# Editing a nanobody against an HTH MarR-type protein

The target is a bacterial HTH MarR-type domain-containing protein.

Target sequence: MSEIDAHGRNGDRRDTGENAGQNAGTADDLLLSSQICFAVYSAAHAFNRIYKPLLDRIGLTYPQYLVLLLLWEQDGQTMKTLGQRLYLDSGTLTPLLKRLEAAGLVSRARDAQDERLMRISLTEAGASLREKATPFPHEIVCAAGRPAERLVALRDEILALRDSLHAAAAPDRGAA

Starting nanobody, numbered sequentially: EVQLVESGGGLVQAGGSLRLSCVASGIDISDDYLAWYRQPPGNERDWVATIGSDQTDYADSVKGRFTVSRDNAKNTLYLQMNSLEPEDTATYYCWDEDNLIWGQGTLVTVSS

Computed backbone of the complex, before any changes:
Amino acid sequence: MSEIDAHGRNGDRRDTGENAGQNAGTADDLLLSSQICFAVYSAAHAFNRIYKPLLDRIGLTYPQYLVLLLLWEQDGQTMKTLGQRLYLDSGTLTPLLKRLEAAGLVSRARDAQDERLMRISLTEAGASLREKATPFPHEIVCAAGRPAERLVALRDEILALRDSLHAAAAPDRGAA
Amino acid sequence: EVQLVESGGGLVQAGGSLRLSCVASGIDISDDYLAWYRQPPGNERDWVATIGSDQTDYADSVKGRFTVSRDNAKNTLYLQMNSLEPEDTATYYCWDEDNLIWGQGTLVTVSS
Repeated sequence: MSEIDAHGRNGDRRDTGENAGQNAGTADDLLLSSQICFAVYSAAHAFNRIYKPLLDRIGLTYPQYLVLLLLWEQDGQTMKTLGQRLYLDSGTLTPLLKRLEAAGLVSRARDAQDERLMRISLTEAGASLREKATPFPHEIVCAAGRPAERLVALRDEILALRDSLHAAAAPDRGAA
Repeated sequence: EVQLVESGGGLVQAGGSLRLSCVASGIDISDDYLAWYRQPPGNERDWVATIGSDQTDYADSVKGRFTVSRDNAKNTLYLQMNSLEPEDTATYYCWDEDNLIWGQGTLVTVSS
């Protein structure tokens, strides 16, 4: 009946001699396996590997899919807005948009009020392609092997991290 | 570690040739949509060439002179550059569009 201290109540006290922050603050903190930035980076590549066969069936690359997700949410966005929302510069974004246009999925036109702006709109084919992508979120959840609620919580934590990093990198006006 | 590493850049005379390589490690780039970009000194990064499963495409400025190819067994993307011109001077980057990975770049300098 009594747990013969077989377990010792200080299982958490086995932190004696262990400094949780020290594992992160030792010289071995430069190990790649200790880097949260690499964990996020490599997980993103793992997601892309899952997406690849799904997107190949509908003729899209991953960033093209992201563009379509944004346009399915709100059509007629500018190339500048798409680039800002996707963290892609125009040199990367322009060729993939040209390929979407050549495939008949989007059209690109100068904004009537500001000719420096390029607006991207769905064609009928581009809008209807949404139906073929509807199963993808479920496929991703299945591949992740986790309850959807855990993935949502993870997403929220990653977004919070991103926002904190953006704030820390905020422009240093006039300083180096 | 996942990375793309370009090599084969260097100094070459106008009219010469170079072959760039981009070796992937930590990922398999077979069947990926891959591209070469270049950044001339002081300028924005420009698209050069793209290779997908069954197609290749080239910027107008390099058509007929450059050839993109891949060797999936070596996990490597290539750019054969012939008839080089001083305007081809740039840092050349490989790009895996499916994984959103850039290489670190290799400098090509074409002198007259």

All structures here are modeled, so read every effect on binding as a prediction, not a measurement.

## Round 1: D28G/E97Y/N99L

So here's the deal with D28G/E97Y/N99L: it is predicted to bind far worse than the starting design. The binder's E97, in CDR3, forms a salt bridge with target R99, hydrogen-bonds to T61 and packs against T61 and L96. Tyrosine cannot supply that charge, making it a likely culprit. But binder D28 also has a backbone hydrogen bond to target R49, binder N99 grazes H45 and N48, and the variant finds no reliable pose to compare.

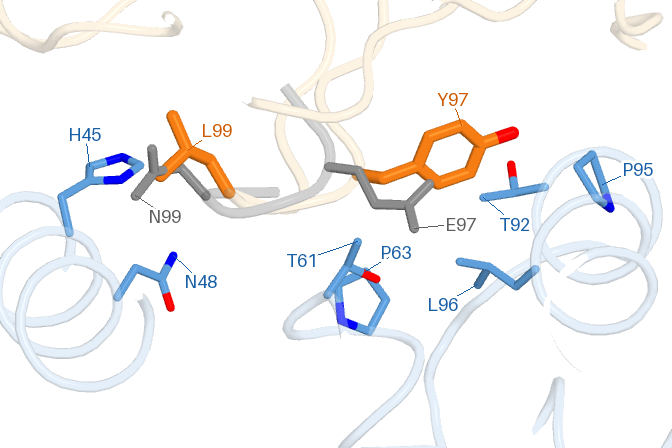
E97Y and N99L near target H45, N48, T61 and L96, with old side chains gray, new ones orange and target residues blue. Here and below, any dashes link polar atoms that lie close in one sampled model; the text follows the consensus of the predictions, so the two can differ.

## Round 2: E97Y/D98Y/I101R

The E97Y/D98Y/I101R variant is expected to bind much more weakly, and it has no dependable pose. Binder I101 has no stable contact to lose, but E97 and D98 pair with the target's R99 and K52. Swapping both acids for tyrosines and adding an arginine probably suits this positively charged patch poorly.

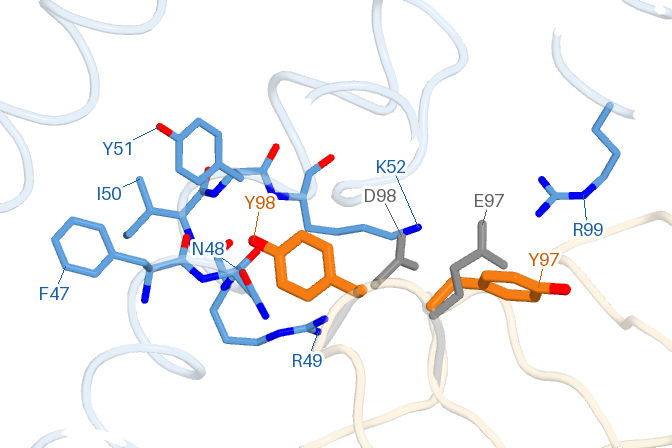
E97Y and D98Y, laid onto the earlier design's pose, near target K52 and R99.

## Round 3: D31Y/N99G/L100Y

In our computational screen, D31Y/N99G/L100Y is predicted to weaken binding sharply. In the starting design, binder D31 makes a backbone hydrogen bond to target K52, and L100 rests against target P63. Two bulky rings and a flexible glycine could disturb these loops, but without a credible pose the cause stays open.

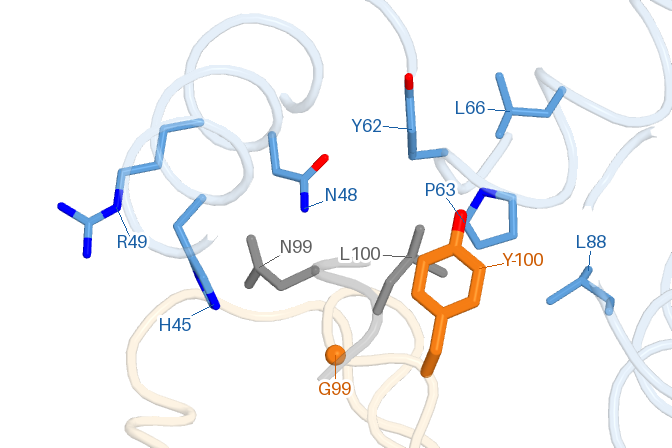
L100Y and N99G near target H45, N48, Y62 and P63.

## Round 4: Y33F/L100M

Our model suggests that Y33F/L100M enhances recognition of the target, and it becomes the best design so far. In CDR1, F33 gives up tyrosine's hydrogen bond to target R99 but still packs against T61 and R99. In CDR3, M100 reaches target Y62 and L88 as well as P63, and framework residue W102 now touches target T92.

Methionine's long, flexible side chain plausibly fits this hydrophobic patch better than branched leucine, though the two edits share the credit.

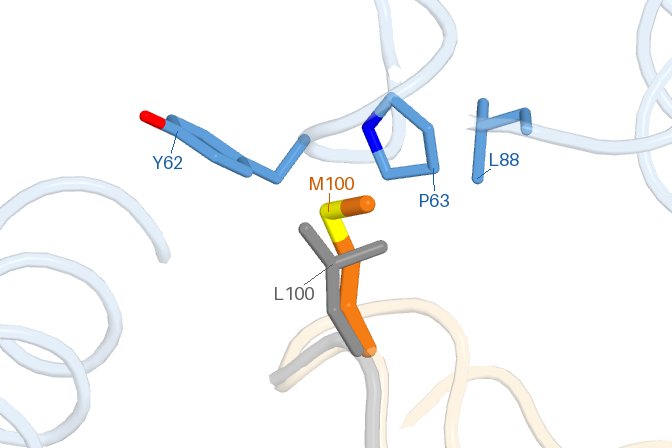
L100M beside target Y62, P63 and L88.

## Round 5: D31V/D98M

Here's the deal with D31V/D98M: predicted binding falls far below the best design so far, with no convincing pose. Both binder aspartates engage target K52, D31 through a backbone hydrogen bond and D98 through packing and a salt bridge. Hydrophobic replacements would leave that lysine without its charged partner.

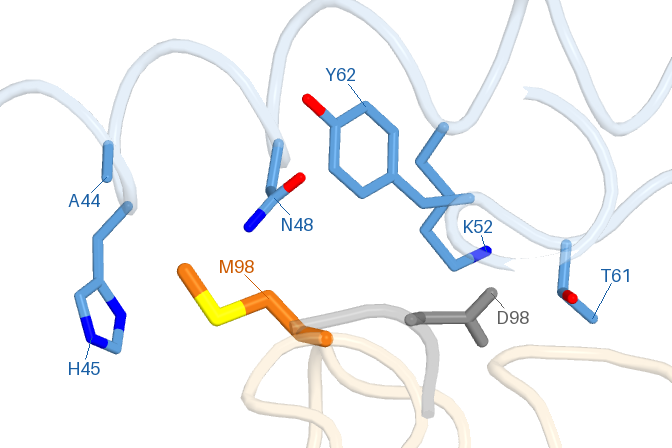
D98M near target N48, K52, T61 and Y62.

## Round 6: E97S/M100L

The E97S/M100L variant binds much worse in the model and settles into no clear pose. Serine is neutral and probably too short to copy E97, which spans target T61, P63, L96 and R99. Leucine also undoes the methionine that reaches target Y62 and L88, so both edits may contribute.

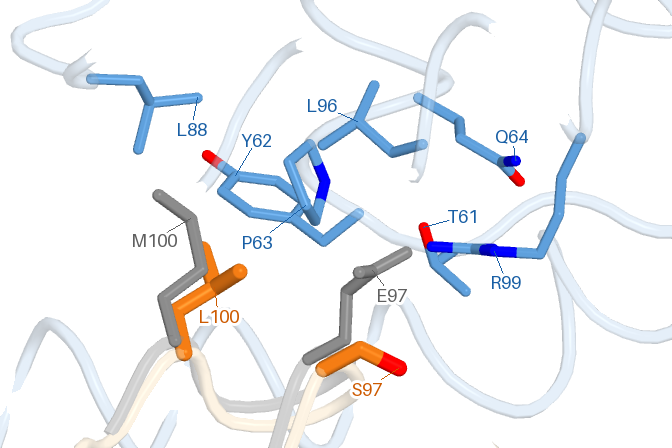
E97S and M100L, laid onto the earlier design's pose, near target T61, P63, L88 and R99.

## Round 7: D31E/M100L

Our screen predicts that D31E/M100L greatly weakens binding. The binder shifts, and E31 only brushes target K52. L100 packs against target P63, L88, T92 and L96 but loses Y62.

In the framework, E44 gains a salt bridge to target K98 and W102 meets P95, while V2 lets go of target Y41 and H45, and W47 leaves P95. The new contacts apparently do not make up for the old ones.

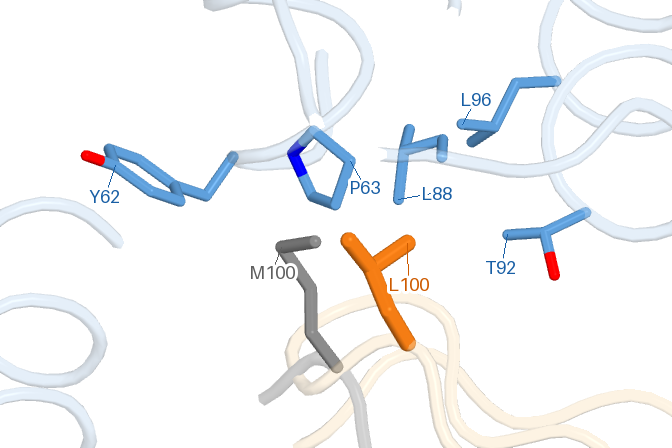
M100L among target Y62, P63, L88, T92 and L96.

## Round 8: I27V/D32E

Our model suggests that I27V/D32E leaves recognition about the same, so the Y33F/L100M design stays. Binder position 27 makes no lasting contact with either side chain. D32 only skims target K52, while the longer E32 forms a salt bridge with target R49. That pairing brings no clear gain, perhaps because water competes for exposed charges.

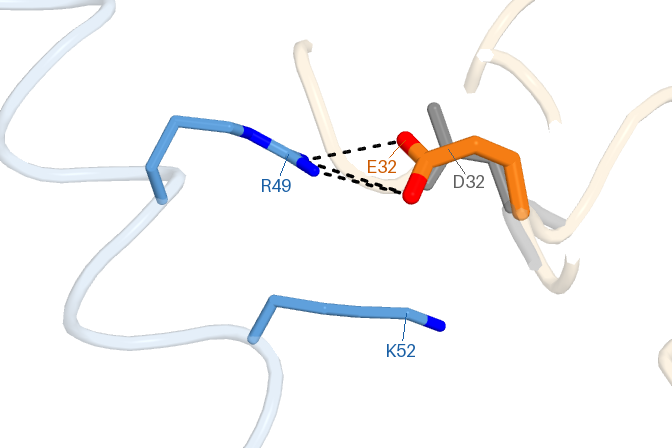
D32E near target R49 and K52.

## Round 9: F33W/E97D/M100Y

So here's the deal with F33W/E97D/M100Y: it is predicted to bind far worse, and no trustworthy pose emerges. D97 keeps the charge but is one carbon shorter, so it may struggle to reach both target T61 and R99. The larger rings could also crowd binder position 33 against those same residues, and position 100 against target Y62, P63 and L88.

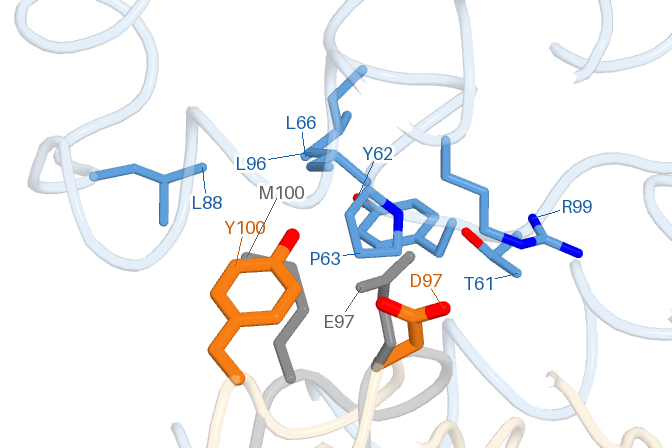
E97D and M100Y near target T61, Y62, P63, L88 and R99.

## Round 10: I27N/E97Y/D98L

The I27N/E97Y/D98L variant is expected to bind much less well. Binder I27 has no regular contact, but the other edits remove the acids that pair with target R99 and K52. As in round 2, no reliable pose remains, which fits the idea that these salt bridges anchor CDR3.

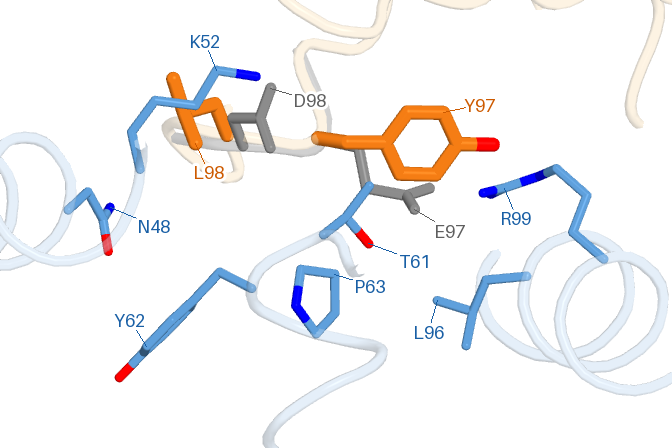
E97Y and D98L, laid onto the earlier design's pose, near target K52, T61 and R99.

## Round 11: W95N/D98E

In our computational screen, W95N/D98E causes a steep drop in predicted binding and leaves the pose unresolved. Asparagine lacks the broad ring that binder W95 lays against target T92. Glutamate keeps D98's charge but may be too long for the same fit with target K52. Either could be responsible.

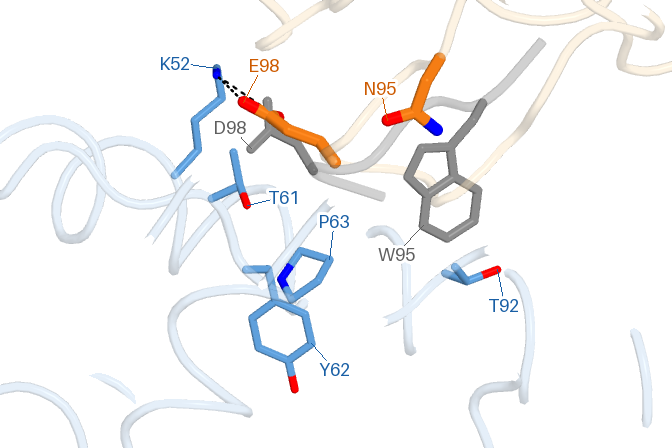
D98E and W95N near target K52 and T92.

## Round 12: D31H/F33D/M100L

Our model suggests that D31H/F33D/M100L severely hinders recognition. The pose moves: binder H31 hardly reaches target K52, and L100 keeps only P63. D33 still packs against target T61 and gains a salt bridge to K52, but loses the ring's contact with R99.

Framework W47 moves from target P95 to R99, W102 hydrogen-bonds to T92, and V2 again loses Y41 and H45. A new salt bridge seems a poor trade for so much packing.

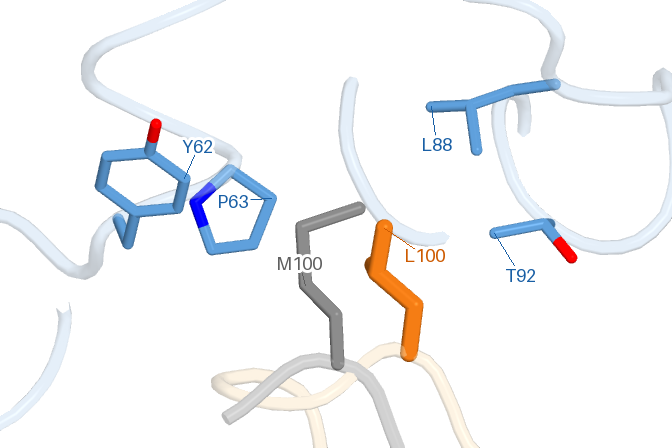
M100L near target Y62, P63, L88 and T92.

## Round 13: F33R/W95R

Here's the deal with F33R/W95R: modeled binding is far weaker, with no well-defined pose. The binder loses the rings that pack against target T61, R99 and T92. It also gains positive charge near target R99, so repulsion may add to the lost packing.

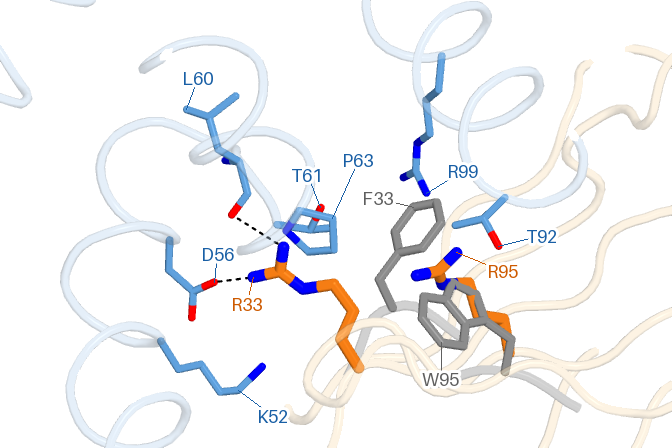
F33R and W95R near target T61, T92 and R99.

## Round 14: D28E/D32Y/D98Y

The D28E/D32Y/D98Y variant is predicted to bind much worse. Binder position 28 loses its faint contact with target R49. Both new tyrosines pack against target K52, but D98's salt bridge is gone. Rings along the lysine's side chain appear to be no substitute for a matching charge.

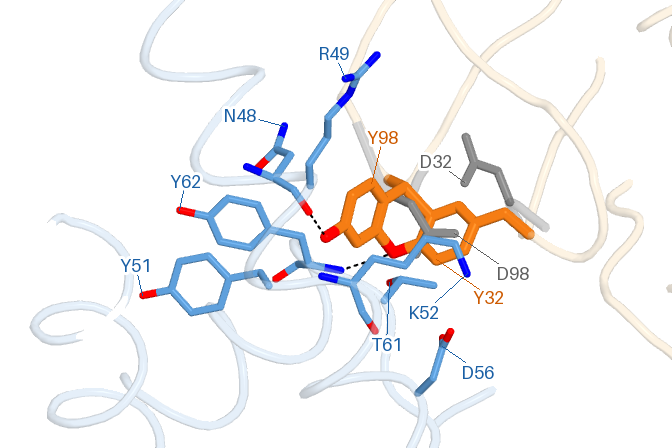
D98Y and D32Y near target R49 and K52.

## Round 15: D31N/S53K/D54G

Our screen predicts that D31N/S53K/D54G strengthens binding, making it the new best design so far, on top of Y33F/L100M. Binder N31 keeps the backbone hydrogen bond to target K52, so that bond needs no charge at position 31. CDR2 positions 53 and 54 make no stable contact before or after.

The new contacts come from framework R45, which forms a salt bridge with target D89 and a hydrogen bond with T92. The edits may help indirectly, through loop shape or overall charge, but the contacts do not show how, or which edit matters.

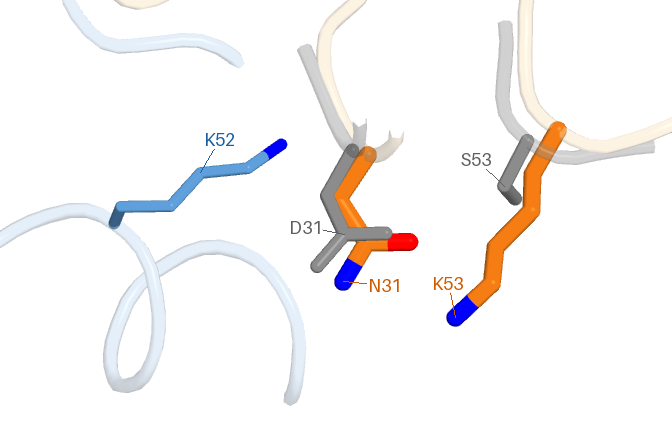
D31N and S53K, with target K52.

## Round 16: G26Y/D32N/D98Y

Our model suggests that G26Y/D32N/D98Y strongly impairs recognition compared with the round 15 design. Binder position 26 stays off the target, and N32 only grazes K52. Y98 packs against target K52 and T61 and hydrogen-bonds to D56 and the L60 backbone, but cannot form the salt bridge.

The binder also loses its N31 bond to K52 and its R45 salt bridge to D89, while its Y37 slides from target P95 to T92. Once more, a well-connected tyrosine seems unable to stand in for the aspartate.

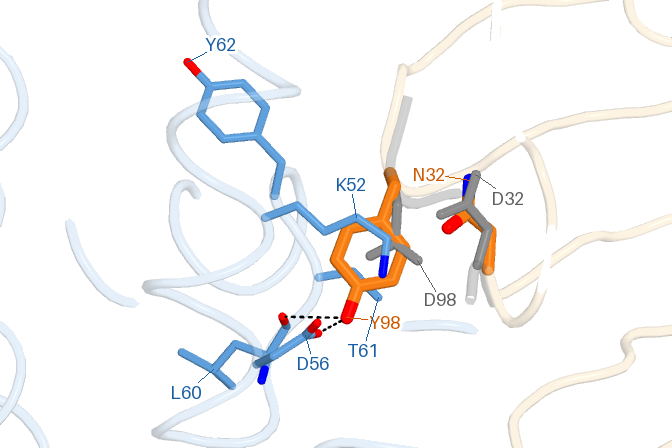
D98Y and D32N near target K52, D56, L60 and T61.

## Round 17: G26L/M100Y

So here's the deal with G26L/M100Y: it is predicted to bind far worse. Binder L26 makes no steady contact. Y100 keeps methionine's partners, target Y62, P63 and L88, and adds a hydrogen bond to the L86 backbone.

Elsewhere, binder Y37 gains contacts with target T92 and E44 with S90, but R45 loses D89 and T92, and W95 loses T92. The rigid ring may nudge the binder out of place, though losing glycine's flexibility could matter too.

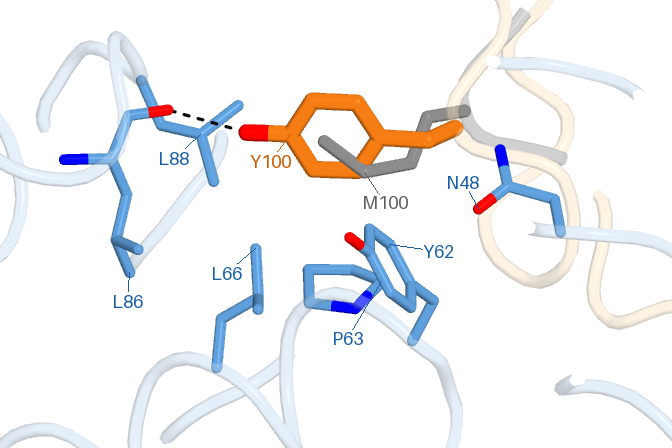
M100Y near target Y62, P63, L86 and L88.

## The final design

The best design overall comes from round 15 and carries D31N/Y33F/S53K/D54G/L100M. It is predicted to bind far better than the start, with moderate confidence in the modeled interface.

Final sequence: EVQLVESGGGLVQAGGSLRLSCVASGIDISNDFLAWYRQPPGNERDWVATIGKGQTDYADSVKGRFTVSRDNAKNTLYLQMNSLEPEDTATYYCWDEDNMIWGQGTLVTVSS

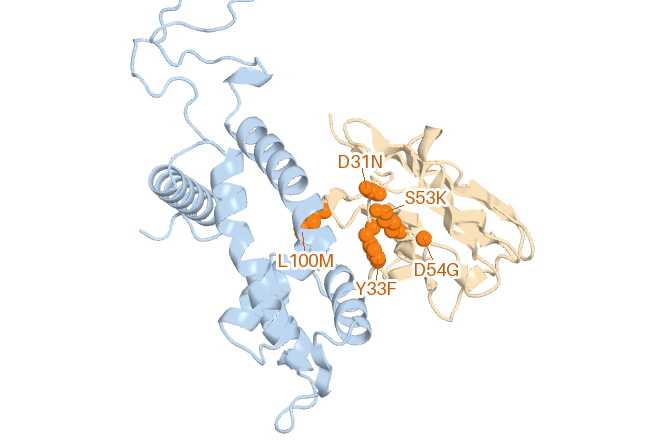
The final complex, with the target pale blue, the binder pale orange and side chains that differ from the start as orange spheres.

## What this target wants

The predictions favor an acidic CDR3, with binder E97 facing target T61 and R99, and D98 facing K52. Every variant that changes either one fares far worse, even with the other acid in its place, although each also carries other edits.

Around that pair, they favor hydrophobic packing: phenylalanine at binder position 33 against target T61 and R99, tryptophan at 95 against T92, and flexible methionine at 100 against Y62, P63 and L88. Position 31 holds its backbone bond to target K52 as aspartate or asparagine. The binder's framework carries part of the interface too, with V2 at target Y41 and H45, Y37 and W47 at P95, W102 at T92, and R45 at D89 and T92.

The predictions argue against removing the CDR3 acids, putting charges at 33 or 95, placing tyrosine at 100, or returning that position to leucine. New contacts that come at the cost of these anchors do not pay off in the models.